# Fitting a nanobody to alkyltransferase-like protein 1

Tyrosine and tryptophan pose a double problem for a binder: their broad rings favor being covered, while their polar groups need water or a hydrogen-bonding partner. This site on a bacterial alkyltransferase-like protein 1 sets both among positively charged arginines and lysine, across a surface of helices and loops. A binder has to reconcile greasy and polar chemistry in a small space.

The target sequence: MSVYNTIYEIVYQVPWGKVATYGQIAELANLGQKARLVGYALYKIPLETTEIPWHRVINAKGEISHSIWRKGTDYLQRSRLESEGIQFNSQGKINLSEYLWKPPV

The starting nanobody: QVKLEESGGGLVQAGGSLRLSCAASGRIFDSYLMGWFRQTPGKERELVAAISWDGDFIHYADSVKGRFTISRDNAKSTVYLQMNSLKPEDTAVYYCAAGDVLSDYEYWGPGTQVTVSS

A model of the two together, with the target as the first chain:
């Protein structure tokens, strides 16, 4: 569970109105290329009671991941991002040059 | 490609048990989730239980927690759902599913009927 707690602490730092990629979170957590562990950690979060901004984590293409395991939560994630002023283009992508979180060194 | 085939469904009395099996053919990566969804007529498929192929991640729907157990046998490329203390509301078509947790790759079996009589 300590690796999951590290992931949660990093995701918690993603600011309102910004996004991070799964790979970016993995890198900051010293997990190298293990972006899927970030996916597992976020999947475990009880969505209705969490303060962790799981919705701010997207894939490297600037897209919400539409895994069958997340059906329904995909729409919730988009709605939360839009309420933060983040815009999706006609292809369902977020402009990472504008919205990607740049954490302090 | 992954191909999935369910077995073990049937008719059972309330309070009884069934064990579903999902045999997979094709390559399954450790990062895949495999698991079970169920569907009653007129409703959307709902997640029942999921397990990662490496076994380190397991999740259950609240409605089945404590009654159902998901497991895997990687040597046989098979995922199991042990269903105990069955209730009439568990009656549904049960579908095995597999996919990458971070992408839209998905595979489904044809489904197996479970009917729980009172």

The structures and binding effects described here all come from computational prediction, not measurement. Residues are numbered sequentially along each chain, with no antibody numbering scheme. Each mutant is made from the running best and compared with it, and every mutation is in the binder.

At the start, the nanobody's three binding loops, CDR1, CDR2 and CDR3, gather around the target helix bearing Arg36, Tyr40 and Tyr43. Its framework helps cover a target loop carrying Ile68 and Trp69.

## Around target Tyr40 and Ile68

The first mutant pairs Leu33Glu in CDR1 with Glu106Asp in CDR3, and predicted affinity falls. In the starting design, Leu33 lies against target Tyr40 and Trp69, while Glu106 rests on target Ile68. The mutant cannot be placed reliably, so its contacts are unknown. A charge beside those rings may be costly to bury, and the shorter aspartate may also contribute.

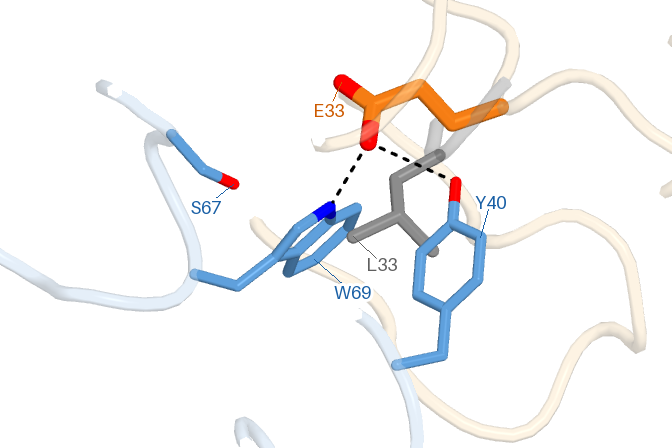
Leu33Glu beside target Tyr40, Ser67 and Trp69, with the old side chain in gray, the new one in orange and target residues in blue. Here and below, any dashes link polar atoms that lie close in one sampled model; only those that persist from model to model count as bonds in the text.

Phe57Tyr in CDR2 with Gly99Asn in CDR3 is predicted to diminish binding. Phe57 originally spans target Tyr40, Tyr43 and Lys44, and Gly99 just grazes target Trp69. Both mutations add polar groups that might lack partners, although no dependable structure is available to check this.

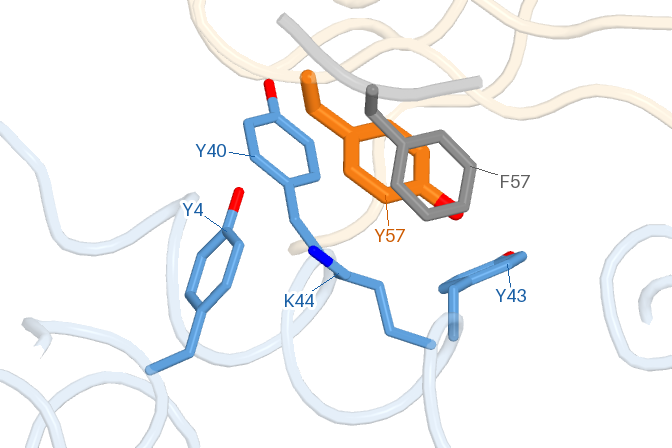
Phe57Tyr with target Tyr4, Tyr40, Tyr43 and Lys44.

Combining Leu33Tyr with Ser52Phe in CDR2 lowers predicted affinity. Both original side chains touch target Tyr40, so two new rings could crowd the same patch. That remains an inference, because the mutant's position on the target is uncertain.

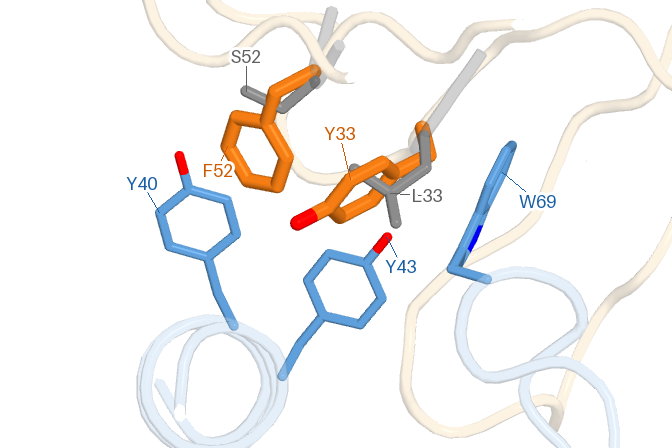
Leu33Tyr and Ser52Phe near target Tyr40, Tyr43 and Trp69.

With Tyr32Thr in CDR1 alongside Glu106Asp, predicted affinity falls. Tyr32 only brushes target Tyr40, and the new contacts are unresolved. Shortening Glu106 could weaken its contact with target Ile68, but losing the tyrosine could equally disturb the shape of CDR1.

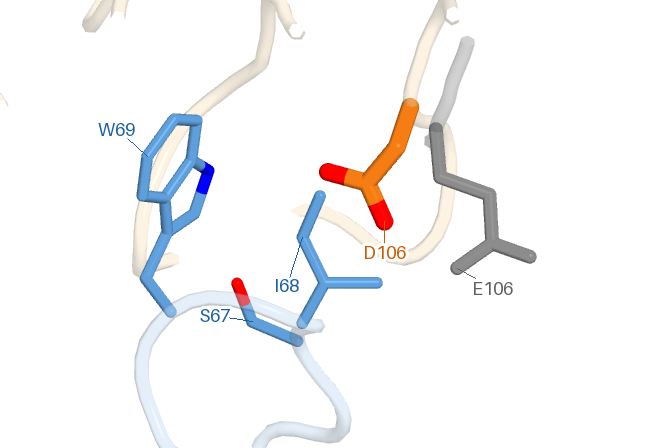
Glu106Asp beside target Ser67, Ile68 and Trp69.

Leu33Tyr returns with Ala50Val in CDR2, a pair predicted to diminish binding. Leu33 and Ala50 both sit against target Trp69, and enlarging them together may leave too little room for its ring. No convincing bound arrangement emerges, and the starting design remains the running best.

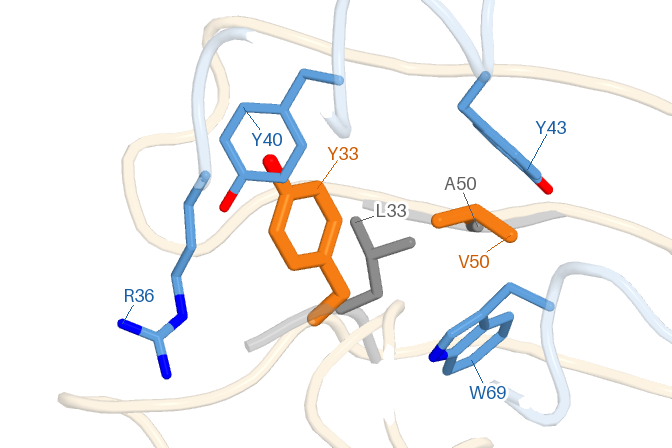
Leu33Tyr and Ala50Val, overlaid on the earlier design's pose, with target Arg36, Tyr40, Tyr43 and Trp69.

Asp30Phe in CDR1 and Glu106Phe together leave predicted affinity about the same. Asp30 skims target Tyr40, whereas Phe30 finds no lasting partner. Phe106 keeps the contact with target Ile68, and binder Glu44 gains a salt bridge to target Lys71. The added rings seem to cover little new surface, and neither mutation is kept.

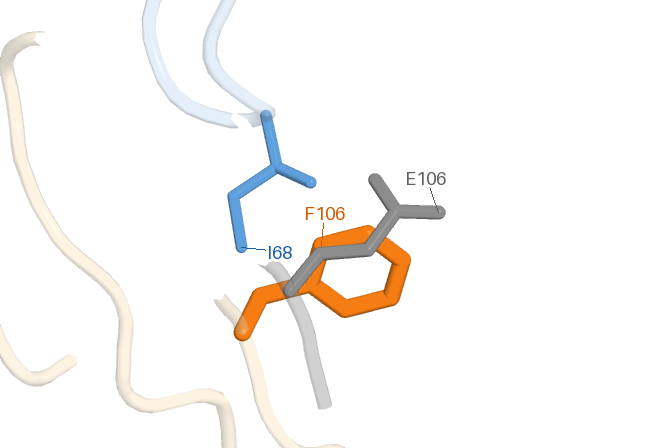
Glu106Phe next to target Ile68.

## From target Arg36 to Trp69

The next mutant carries Asp54Glu in CDR2 and Gly99Trp, and predicted affinity rises. Asp54 has no consistent contact, but the longer glutamate reaches target Arg36 and lies against it. Trp99 makes a full contact with target Trp69, which glycine scarcely reaches.

The nanobody also shifts. Its Asp56 forms a salt bridge with target Arg36, and its Phe57 and Val101 take over from Leu47 and Ala50 on target Trp69, while its Glu106 draws back from target Ile68. Added aromatic surface and better charge pairing are both plausible causes. The two mutations enter the running best together.

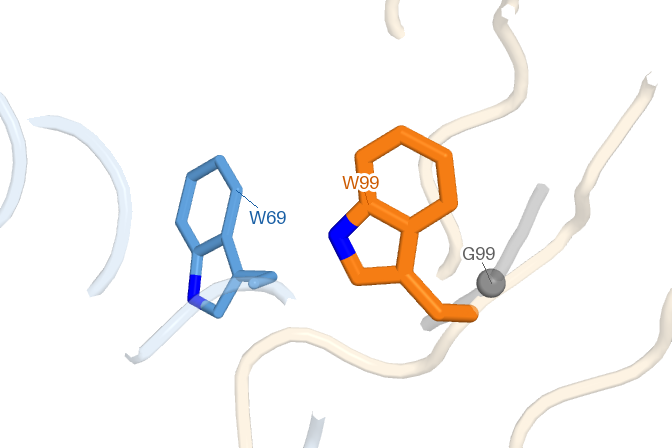
Gly99Trp beside target Trp69.

Leu33Ile with Ser52Pro makes predicted affinity fall sharply. Both original residues meet target Tyr40, and Leu33 also meets target Trp69. Isoleucine branches closer to the backbone, while proline removes a hydroxyl and restricts the chain. Either could spoil the fit, but the mutant's placement is too uncertain to tell.

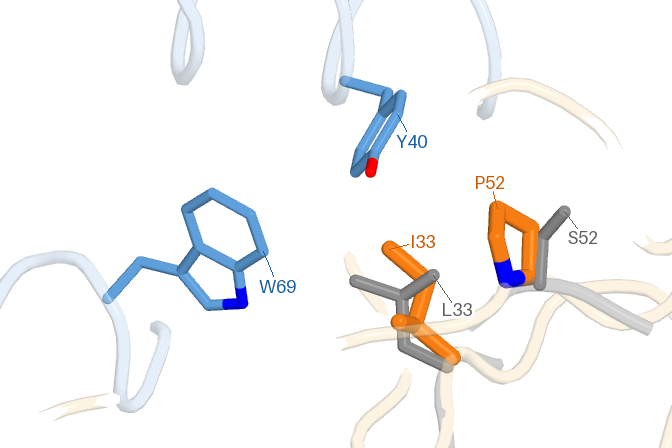
Leu33Ile and Ser52Pro with target Tyr40 and Trp69.

Met34Leu in CDR1, Ile58Leu in CDR2 and Val101Ile in CDR3 are together predicted to boost binding. Ile101 retains valine's contacts with target Arg36, Tyr40 and Trp69 and adds Gly39, where the lack of a side chain leaves room to approach the helix. Binder Asp30 gains a salt bridge to target Arg36.

Before and after, binder residue 34 makes no steady contact and residue 58 only grazes target Lys44. That makes Ile101 the most visible explanation, though the others could act indirectly. All three are carried forward.

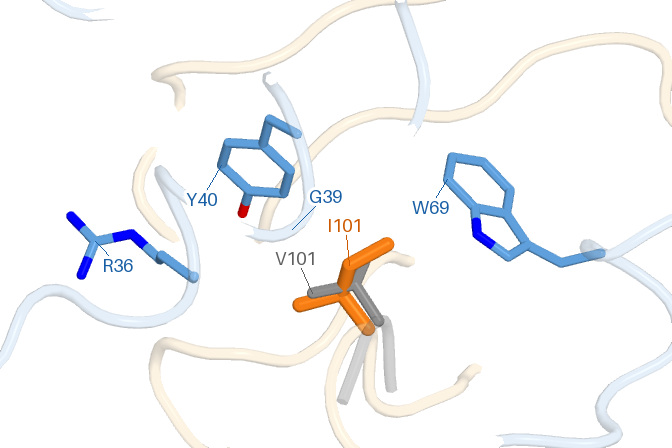
Val101Ile among target Arg36, Gly39, Tyr40 and Trp69.

Asp56Gly in CDR2 plus Glu106Arg brings a large fall in predicted affinity. Glycine removes the carboxylate that pairs with target Arg36. Arginine reverses the charge of a residue at the fringe of target Ser67 and Ile68. The resulting complex is unresolved, but both mutations make the binder more positive, which may suit this arginine-bearing site poorly.

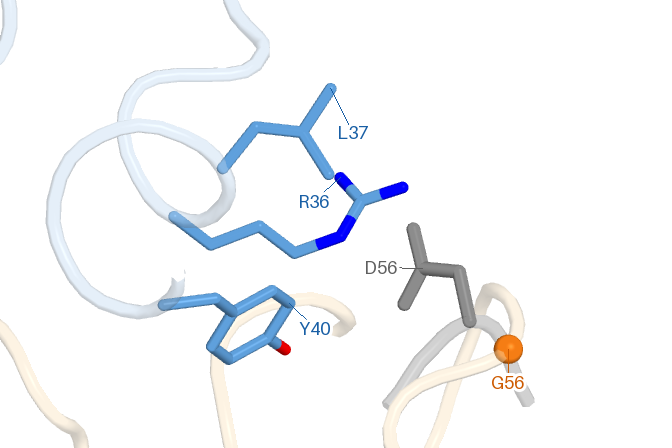
Asp56Gly, superimposed on the earlier design's pose, with target Arg36, Leu37 and Tyr40.

When Glu54Ser accompanies Trp99Phe, predicted affinity falls. Ser54 still touches target Arg36 and adds a hydrogen bond to it, while Phe99 keeps target Trp69 and also reaches Ser67 and Arg70. On that same Trp69, binder Phe37 and Ala50 replace Phe57 and Ile101.

Binder Asp30 stays against target Arg36 but loses its salt bridge. Weaker charge pairing there may outweigh the new contacts, although the two mutations cannot be judged separately.

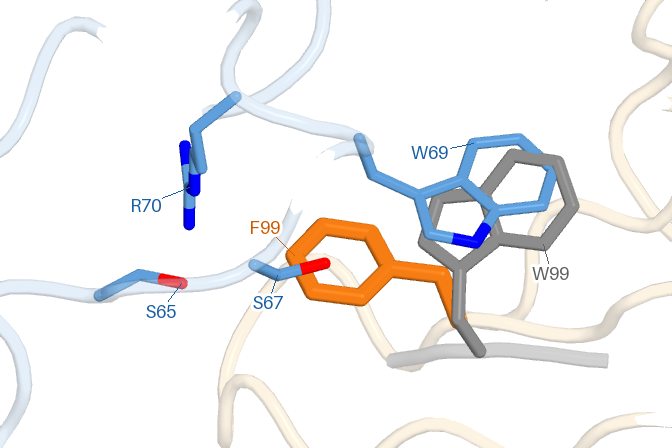
Trp99Phe with target Ser65, Ser67, Trp69 and Arg70.

Ser52Arg with Leu102Ile in CDR3 is predicted to diminish binding greatly. In the running best, Ser52 touches target Tyr40, and Leu102 nestles among target Tyr22, Ala35 and Arg36. With no trustworthy structure for the mutant, a bulky positive side chain at 52 and altered branching at 102 both remain suspects.

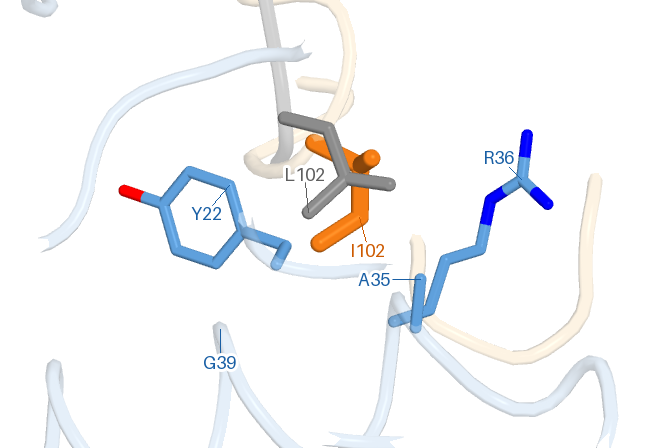
Leu102Ile beside target Tyr22, Ala35, Arg36 and Gly39.

## Along the target helix from Gly39 to Tyr43

Trp99His and Ile101Val together lower predicted affinity. His99 remains on target Trp69 and also touches and hydrogen-bonds to Tyr43. Val101 keeps target Arg36 and Tyr40 and gains Tyr43, but gives up Gly39 and Trp69.

Among other rearrangements, binder His59 stops packing against target Tyr43, and binder Ser103 loses a backbone hydrogen bond to target Ser65. The smaller side chains may fill the space less well, despite the new hydrogen bond.

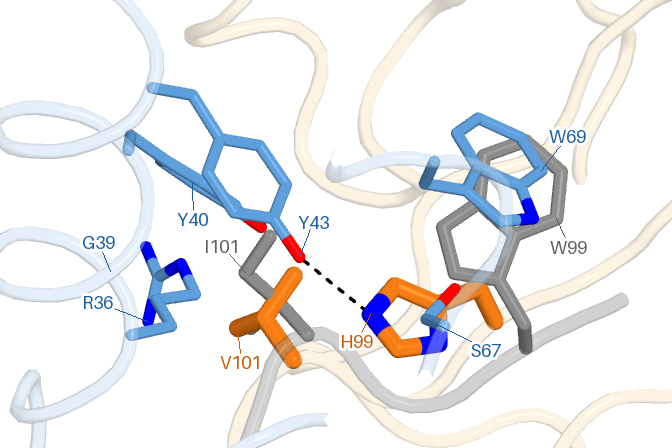
Ile101Val and Trp99His with target Arg36, Gly39, Tyr40, Tyr43, Ser67 and Trp69.

With His59Val in CDR2 and Tyr105Lys in CDR3, predicted affinity rises. Val59 stays against target Tyr43 without histidine's hydrogen bond. Tyr105 lightly touches target Lys61, while Lys105 has no regular partner.

Binder Phe37, Ala50 and Ala97 close around target Trp69 as binder Phe57 and Ile101 leave it, and the backbone bond from binder Ser103 to target Ser65 disappears. Valine may be easier to bury than histidine, but the contacts do not clearly explain the gain. This mutant becomes the running best.

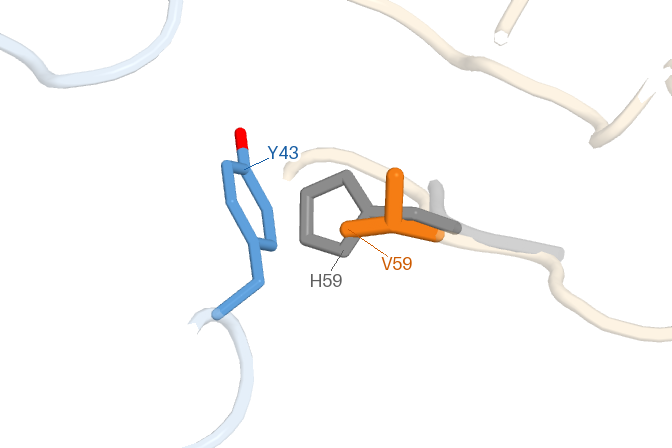
His59Val next to target Tyr43.

Leu33Trp, Phe57Ile and the CDR3 mutation Asp104Gly send predicted affinity steeply down. Residue 33 keeps target Tyr40 but trades Trp69 for Tyr43. Residue 57 holds target Tyr40 and Lys44 but loses Tyr43. Gly104 gives up aspartate's hydrogen bonds to target Ser65 and the backbone of target His66.

The salt bridge to target Arg36 passes from binder Asp56 to Glu54, and binder Trp53 and Glu54 gain hydrogen bonds to target Tyr40. These apparently cannot compensate for the lost contacts.

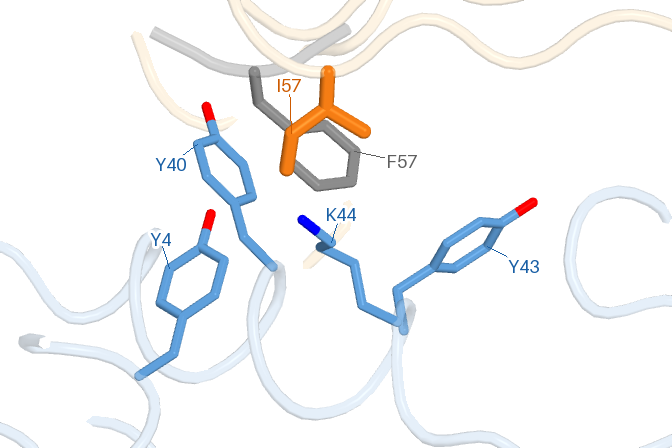
Phe57Ile among target Tyr4, Tyr40, Tyr43 and Lys44.

Trp99Phe, now paired with Ile101Leu, is predicted to boost binding. By this stage Trp99 touches target Tyr43, Ser67, Trp69 and Arg70, and phenylalanine keeps all but Tyr43. Leu101 picks up that tyrosine, retains target Gly39 and Tyr40, and adds a backbone hydrogen bond with target Arg70. Binder Ser52 and Asp56 gain hydrogen bonds to target Tyr40, although some packing is lost, including that of binder Leu33 on the same ring.

Both mutations are kept. Trp99Phe appeared earlier in a mutant with lower predicted affinity, so its value may depend on its neighbors, or the accompanying mutations may drive both results.

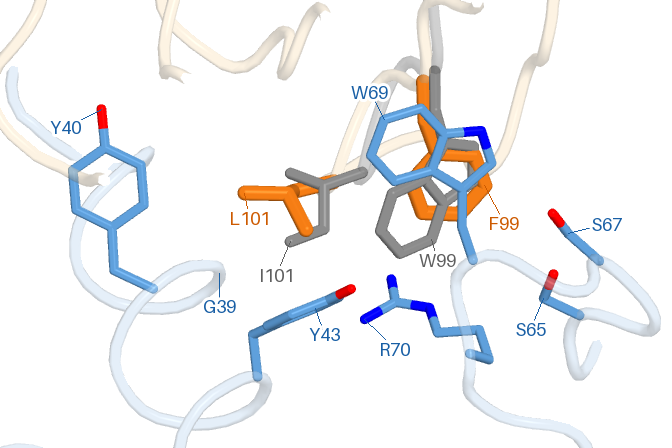
Trp99Phe and Ile101Leu with target Gly39, Tyr40, Tyr43, Ser65, Ser67, Trp69 and Arg70.

Ser31Trp in CDR1 with Leu101Asp is predicted to diminish binding severely. Ser31 hardly reaches target Arg36, whereas Leu101 covers target Gly39, Tyr40 and Tyr43. Burying a carboxylate there would probably be costly, and the bulky tryptophan may interfere too. The mutant has no reliable placement, and the running best stands.

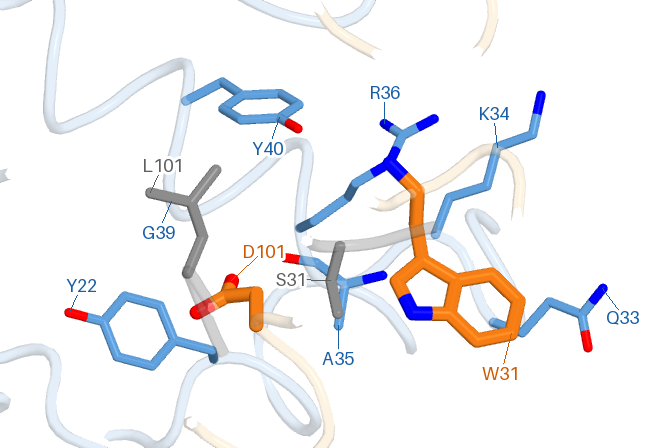
Leu101Asp and Ser31Trp near target residues including Ala35, Arg36, Gly39 and Tyr40.

## The interface as a whole

The overall best design carries Met34Leu, Asp54Glu, Ile58Leu, His59Val, Gly99Phe, Val101Leu and Tyr105Lys. Its predicted affinity is far above that of the start, and its interface is modelled with confidence.

Its sequence: QVKLEESGGGLVQAGGSLRLSCAASGRIFDSYLLGWFRQTPGKERELVAAISWEGDFLVYADSVKGRFTISRDNAKSTVYLQMNSLKPEDTAVYYCAAFDLLSDKEYWGPGTQVTVSS

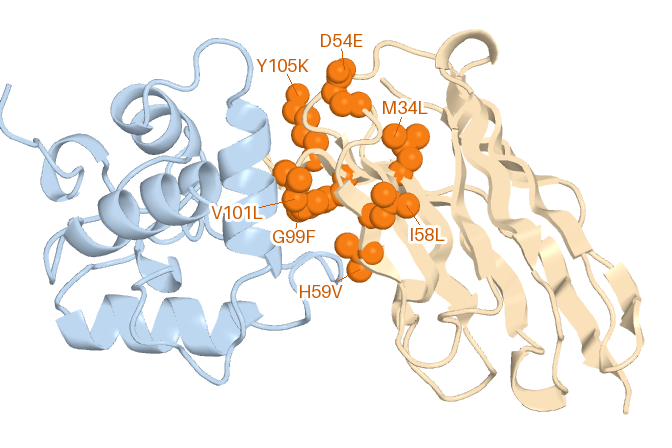
The whole final complex, with the target in pale blue, the binder in pale orange and side chains that differ from the start as orange spheres.

The predictions favor a closely fitted nonpolar cover for this target's rings. Binder Phe57, Val59 and Leu101 line the helix around target Tyr40 and Tyr43, and binder Leu102 meets target Tyr22 and Ala35. Target Trp69 is enclosed by an aromatic residue at binder position 99, together with Leu33, Phe37 and the small Ala50 and Ala97. Framework Phe37, Arg45 and Trp108 cover target Ile68.

Around that core, the predictions favor acidic and small polar side chains. Binder Asp30, Glu54 and Asp56 surround target Arg36, binder Asp104 pairs with target Arg70, and binder Ser52 and Glu106 hydrogen-bond to target Tyr40 and Ser67, respectively.

Because the mutations come in groups, advice about any single position is provisional. Still, the predictions argue against charge at binder positions 33 and 101, large rings at 33, bulk or proline at 52, and stripping the acids from 56 and 104. They favor keeping leucine at 33 and serine at 52, with an aromatic side chain at 99 beside a leucine-sized hydrophobic one at 101.